# A minibinder against a rosid F-box protein

Target, an F-box protein from rosids, or possibly one domain of it: MEKIGVRRTFPVLAKWYLKAAEGGYVRAMYNASLCYSSGVGLSQSRRQARKWMRRAADRGHSKAQFEHGLALFSEGEMMKAVVYLELATRSGETAATHVKNVILQQLSATSRERALLLAENWRALPSSR

Starting binder, 69 residues: EKFIFFKDKETLVEAFKQALESIYSKVKKRYKSIKEALKKGVSSEQLKELVAQYRKYKKIVTALEFFLQ

A model of the two together, with the target as the first chain:
Amino acid sequence: MEKIGVRRTFPVLAKWYLKAAEGGYVRAMYNASLCYSSGVGLSQSRRQARKWMRRAADRGHSKAQFEHGLALFSEGEMMKAVVYLELATRSGETAATHVKNVILQQLSATSRERALLLAENWRALPSSR
Amino acid sequence: EKFIFFKDKETLVEAFKQALESIYSKVKKRYKSIKEALKKGVSSEQLKELVAQYRKYKKIVTALEFFLQ
Repeated sequence: MEKIGVRRTFPVLAKWYLKAAEGGYVRAMYNASLCYSSGVGLSQSRRQARKWMRRAADRGHSKAQFEHGLALFSEGEMMKAVVYLELATRSGETAATHVKNVILQQLSATSRERALLLAENWRALPSSR
Repeated sequence: EKFIFFKDKETLVEAFKQALESIYSKVKKRYKSIKEALKKGVSSEQLKELVAQYRKYKKIVTALEFFLQ
């Protein structure tokens, strides 16, 4: 039985992303987050999408650092947001730069210095390669 | 829009895919425009809304790209 515009492989593909993400593969964490966010192949879940995006970001995935930073910015978590956006900027995500600069201008001098120090001393968590 | 009566499953599937492709083209263009605005920068007062629009369109584009392969 054929369904309009929907392929039966979506749940299988998303399930493989999730299994690989659970195995520590960073790009799969990023992709699993997108599946949860959009509801394609997995039941839409903001909580799971946020979890997997954060995990990818903590393991050095630059696009995940950008996405997680924007989510934190939208939630008002400015200190955390600017740290991830700085990491994304340093990894070449140029769209992160403006958002980062707006946050830095709103922070006190002490908070700005602390956030940049956290980004400078940041170490990626281990991932499967 | 005029109701279109389809004779078989393949004709209906193709019409549905063409409609999705039209929607995708418009949504992708808007998404790209939002990304360019983030890169160029906007006022701090406009930024919160721009980020919200980026996140909304990212979800829609992701879903459409999965459907259209």

The site lay mostly on target helices. One end offered Phe73, Leu70, His98, Val99 and Val102; the other, Phe10, Leu34, Cys35 and the loop residue Val40. Polar Tyr30 and Glu67 lay between. The binder's second helix ran along this surface, while its first helix and the connecting loop reached target Ala95 and His98.

All structures and outcomes here were computed, and none has been tested experimentally. Each mutant was made from, and compared with, the best design so far, called the incumbent.

## The binder's two helices

Under V13F/L38H/L47F, predicted affinity fell sharply. Binder Leu47 had nestled against target Phe73, His98, Val99 and Val102, with binder Leu38 grazing the same area and Val13 making no lasting contact. The mutant had no reliable pose. Three new rings may have crowded the interface or the fold, but none could be blamed individually.

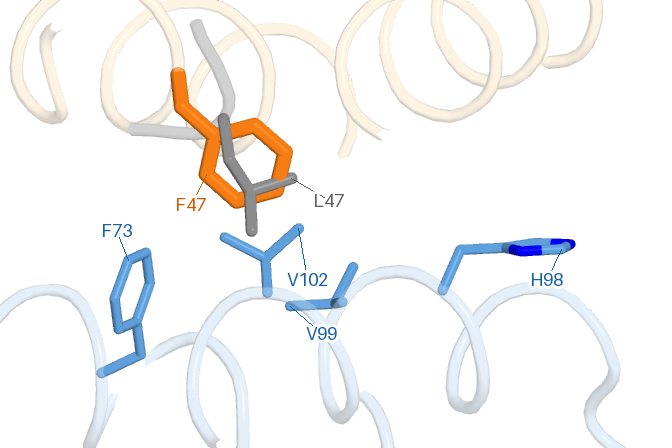
L47F beside target Phe73, His98, Val99 and Val102, with the old side chain gray, the new one orange and target residues blue. Here and below, any dashes link polar atoms that lie close in one sampled model; some don't hold up in repeat predictions, and the text doesn't count them.

The complex bearing R30A was predicted to be far looser than the incumbent's. Binder Arg30, in the first helix, had no steady contact with the target, yet with alanine there the binder could not be placed confidently. The contacts did not explain this; the arginine may have supported the binder's own structure.

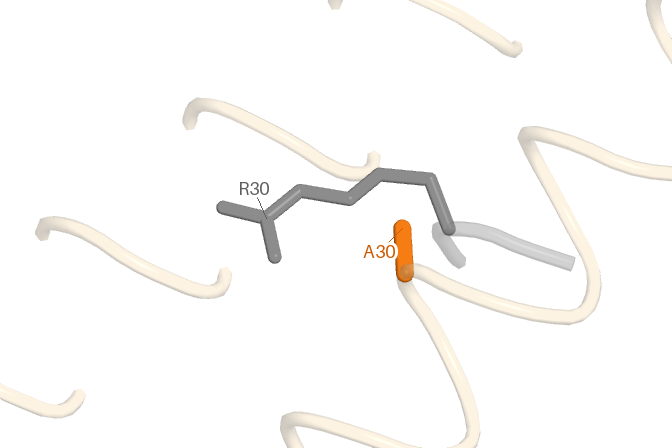
R30A laid onto the earlier pose, with no target residue near enough to draw.

In mutant V51A/A63V/F66Y, modelled binding was greatly diminished, and no dependable pose emerged. In the second helix, Val51 had rested on target Leu70 and Phe73, Ala63 had brushed target Ser38 and Val40, and binder Phe66 had lain against target Phe10, Cys35 and Val40. Lost packing, added bulk or a hydroxyl in nonpolar surroundings could each have contributed.

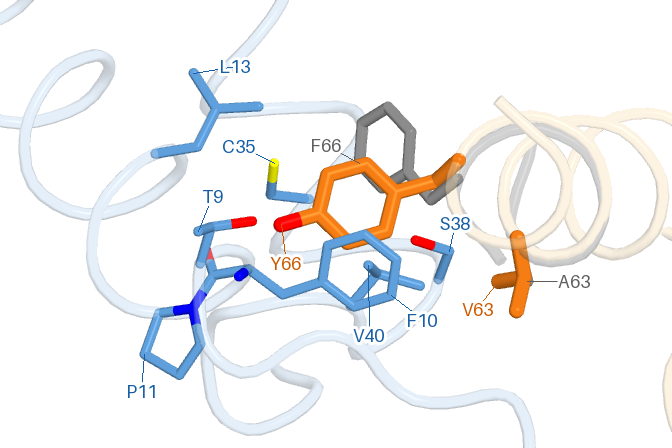
F66Y and A63V laid onto the earlier pose, near target Phe10, Leu13, Cys35, Ser38 and Val40.

## The Phe73 patch and binder position 16

Predicted binding after K48M was on par with the incumbent's. Binder Lys48, in the second helix, only skimmed target Phe73 and Ser74, whereas methionine settled against both. The closer contact brought no evident benefit, and lysine stayed.

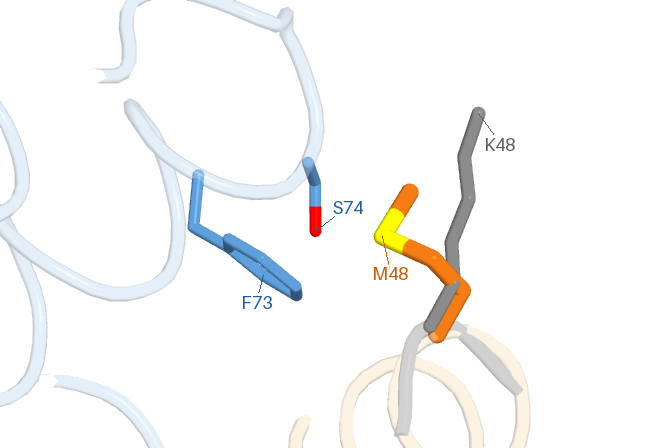
K48M next to target Phe73 and Ser74.

The computed affinity conferred by F16Q exceeded the incumbent's, and the mutation was kept. Neither side chain at this first-helix position touched the target steadily, so the contacts offered no explanation. A polar residue may simply have suited that part of the binder better.

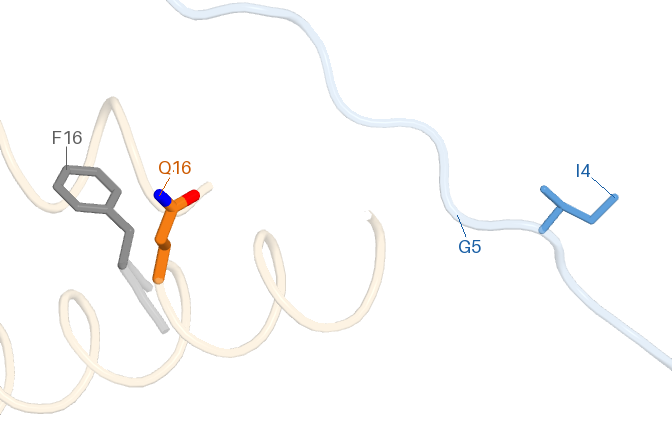
F16Q with target Ile4 and Gly5.

Under S44I, predicted affinity rose, giving a new incumbent. Binder Ser44, early in the second helix, had hardly reached target Val102 and Gln106. Isoleucine fitted against target Phe73, Met78, Ile103 and Gln106, probably covering nonpolar surface that serine was too small and polar to use. The pose also shifted: binder Leu38 closed onto target Val99, and binder Lys39 took over from Val42 the backbone hydrogen bond to target His98.

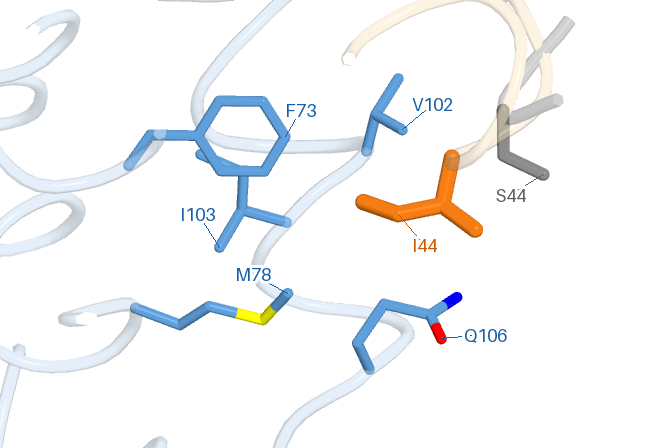
S44I among target Phe73, Met78, Val102, Ile103 and Gln106.

The complex bearing Q16I was likely looser than the incumbent's, by prediction. Again binder position 16 made no persistent target contact. Glutamine had now outperformed two hydrophobic residues, suggesting a preference for polarity that the interface did not account for.

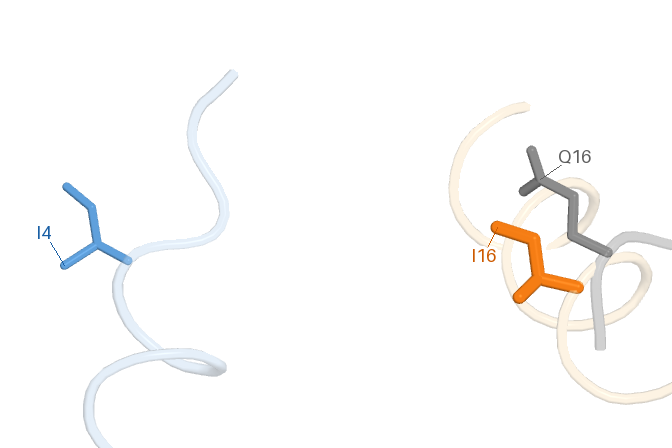
Q16I with target Ile4.

## From target Leu70 to Val40

In mutant R55L/A63G/F67M, modelled binding was enhanced, and all three second-helix mutations were carried forward. Binder Arg55 had touched target Ala71 and hydrogen-bonded to Ser74, but sat near the like charges of target Arg46 and Arg50. Leucine removed that presumed repulsion and leaned on target Leu70. Binder Gly63, like alanine, only grazed target Ser38 and Val40, while position 67 exchanged target Phe10 for Val40.

Elsewhere, binder Phe66 gained target Leu34, binder Tyr54 lost its hydrogen bond and packing with target Glu67, and binder Thr62 left target Ser38. This mutant alone could not apportion the credit.

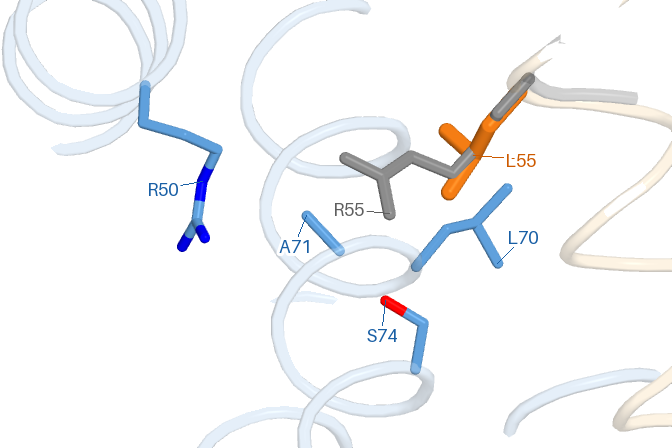
R55L with target Arg50, Leu70, Ala71 and Ser74.

Predicted binding after M67N was far worse than the incumbent's. Binder Met67 had lain on target Val40; asparagine met target Phe10 instead. A short amide was probably a poor partner for this nonpolar patch, which had accommodated both phenylalanine and methionine.

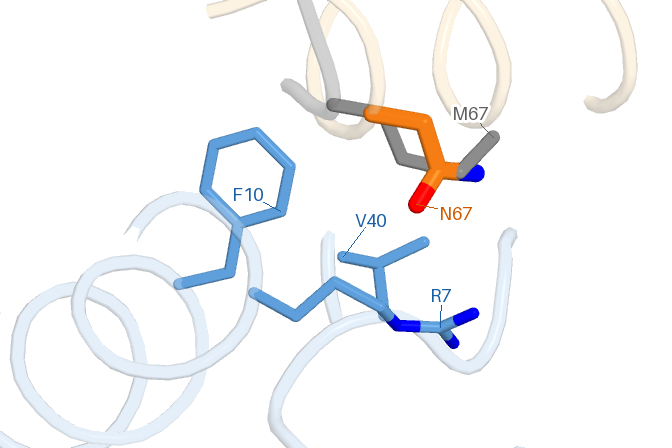
M67N near target Arg7, Phe10 and Val40.

The computed affinity conferred by K9D roughly equalled the incumbent's. Neither residue at this first-helix position held a target contact, which may explain why charge reversal mattered little even though the pose moved. Lysine was retained.

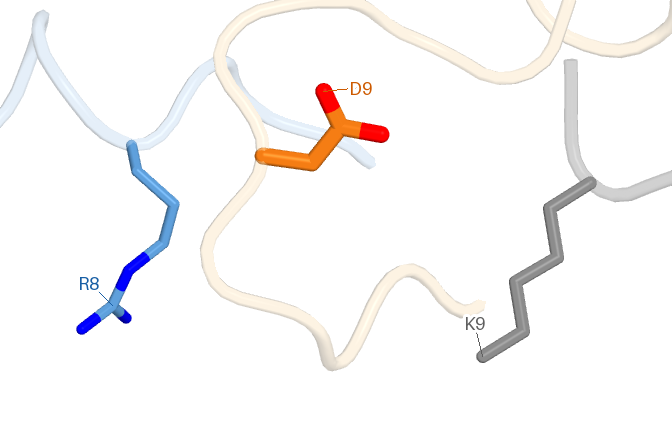
K9D near target Arg8, with the old binder laid onto the new pose.

## Contacts at target Leu70, Val99 and Ser38

Under V51E, predicted affinity dropped steeply, and no trustworthy pose remained. Binder Val51 had sat against target Leu70 and Phe73. Glutamate would have pressed a carboxylate onto these hydrophobic side chains, probably shedding water without gaining a compensating partner.

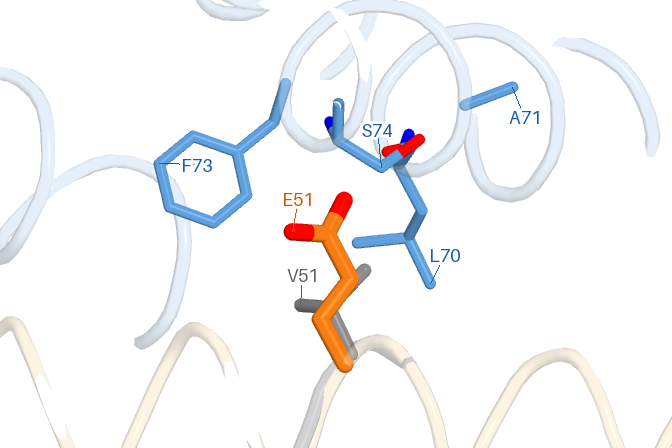
V51E laid onto the earlier pose, beside target Leu70, Ala71, Phe73 and Ser74.

The modelled complex bearing L38G was far looser than the incumbent's. Binder Leu38 had covered target Val99, whereas glycine scarcely reached target His98 and Val102. As the pose shifted, binder Lys39 lost target Ala95 and its backbone bond to His98, and binder Leu47 lost target Ile103. New packing of binder Tyr31 on target Phe66 and Ala95 did not compensate. Glycine may have both left a gap and weakened the first helix.

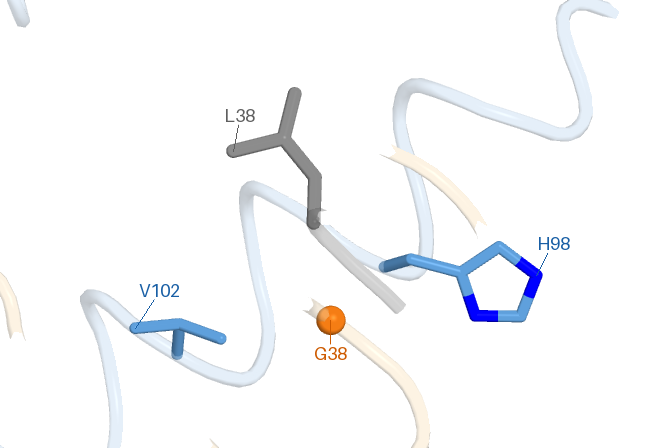
L38G near target His98 and Val102, with the old binder laid onto the new pose.

In mutant G63A, predicted binding was diminished. This reversion isolated one of the three earlier mutations and supported a contribution from glycine. Both residues barely met target Ser38 and Val40, but with alanine, binder Met67 lost target Val40 and binder Phe66 traded target Leu34 for Leu13. Even a methyl group may have hindered the helix's approach, consistent with the poor showing of the mutant containing Val63.

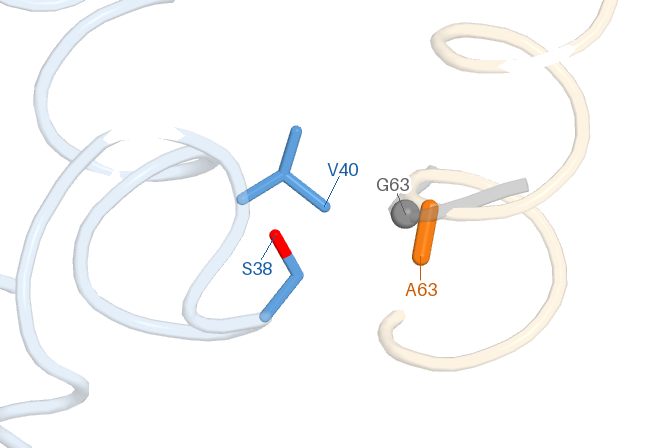
G63A facing target Ser38 and Val40.

Computed binding after K59S matched the incumbent's. Binder Lys59, in the second helix, had stretched across target Ser37 and Ser38; serine instead hydrogen-bonded to the backbone and side chain of Ser37. Such bonds may merely have replaced ones to water, and the mutation was not kept.

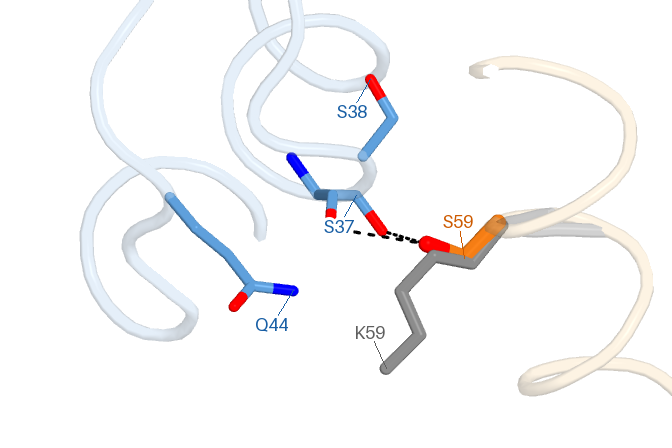
K59S with target Ser37, Ser38 and Gln44.

## The Phe10 patch, Glu67 and His98

The predicted affinity conferred by F6E/I34M/F66L trailed the incumbent's. Binder positions 6, in a loop, and 34, in the first helix, had no steady target contacts before or after. Binder Leu66 kept target Leu34, Cys35 and Val40 but no longer reached Phe10, a plausible but unisolated cause. Farther away, binder Leu38 and Lys39 lost their hold on target Val99 and His98. New contacts, including a salt bridge from binder Lys35 to target Glu93, did not make up the difference.

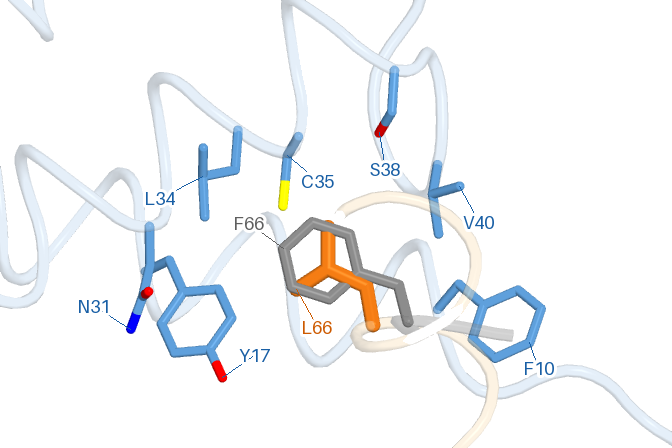
F66L among target Phe10, Leu34, Cys35 and Val40.

Under K58L, modelled affinity fell sharply, leaving no convincing pose. Binder Lys58, midway along the second helix, had hydrogen-bonded to target Tyr30 and formed a salt bridge with target Glu67. Leucine could do neither, and would probably have covered these polar groups without satisfying them.

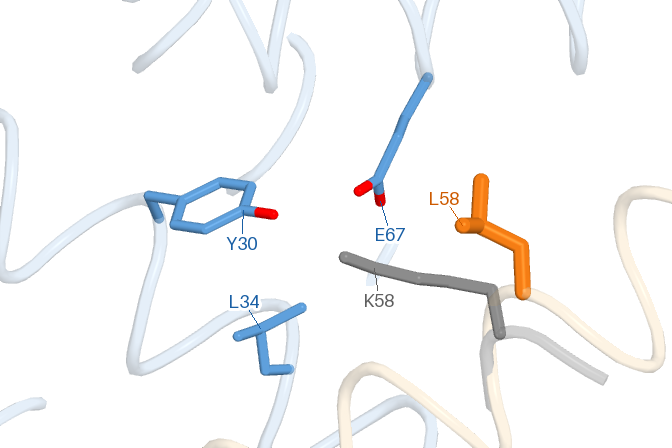
K58L with target Tyr30, Leu34 and Glu67.

The complex bearing V13S/L38I/L47Q was predicted to be about as tight as the incumbent's, and the mutations were not adopted. Binder position 13 still lacked target contacts, and Ile38 only brushed the target Val99 that leucine had covered. Binder Gln47 kept target Phe73, Val99 and Val102 but lost Ile103, so leucine was not indispensable in this combination. The pose shifted, and binder Lys39 left target Ala95. New contacts from binder Lys7 to target Ser38 and Val40, and from binder Glu10 to target Thr9, may have offset the losses.

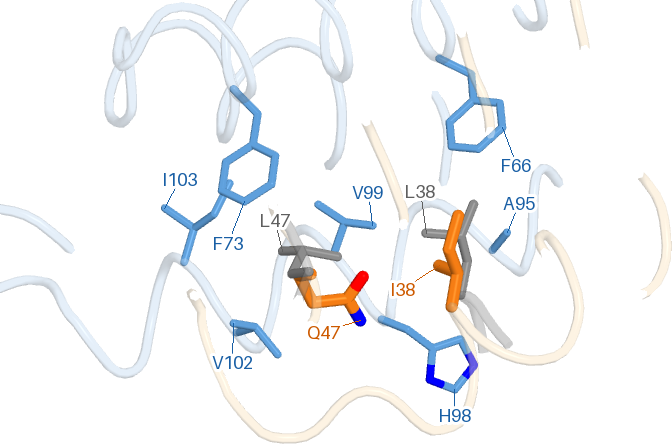
L47Q and L38I with target Phe73, Ala95, His98, Val99, Val102 and Ile103.

In mutant K39R, computed binding was diminished. Binder Lys39, late in the first helix, had lain along target Thr94, Ala95 and His98, with a backbone hydrogen bond to His98. Arginine kept Ala95 and hydrogen-bonded to Thr94, but the His98 bond passed to binder Val42. The charge was unchanged, so the broader guanidinium group probably fitted less well.

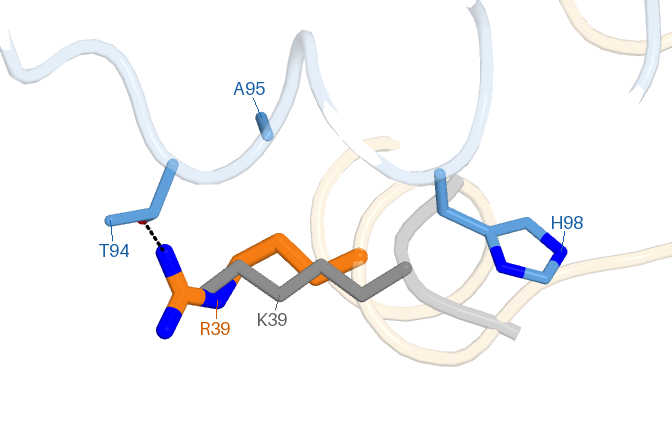
K39R beside target Thr94, Ala95 and His98.

## What the target asked of a binder

The best design carried F16Q/S44I/R55L/A63G/F67M. It was predicted to bind far better than the starting binder, with a confidently modelled interface.

Final binder: EKFIFFKDKETLVEAQKQALESIYSKVKKRYKSIKEALKKGVSIEQLKELVAQYLKYKKIVTGLEFMLQ

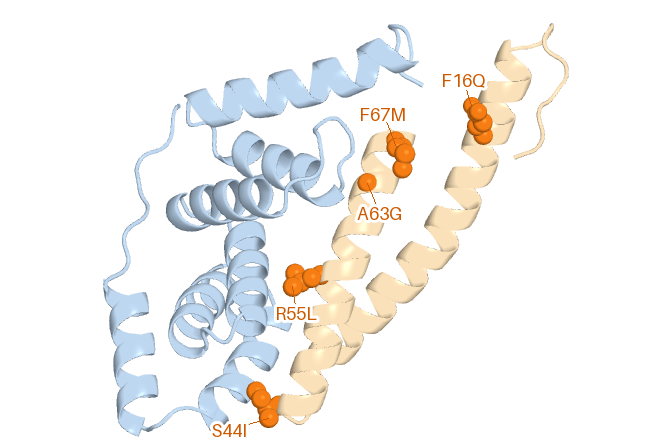
The final complex, with the target pale blue, the binder pale orange and side chains changed from the start as orange spheres.

The predictions favored two hydrophobic patches with a charged anchor between them. At one end, binder Ile44, Leu47, Val51 and Leu55 covered the surface around target Leu70, Phe73 and Val102, while binder Leu38 and Lys39 held target Val99 and His98. At the other, binder Phe66 and Met67 together covered target Phe10, Leu34, Cys35 and Val40, apparently helped by glycine at 63. In the middle, binder Lys58 paired with target Tyr30 and Glu67. Away from the interface, the models preferred glutamine at binder position 16 and arginine at 30.

The predictions argued against a carboxylate at binder position 51, a short polar residue at 67, leucine at 58, glycine at 38, arginine at 39 and even a methyl group at 63. Extra packing at 48 and new hydrogen bonds at 59 brought no predicted gain.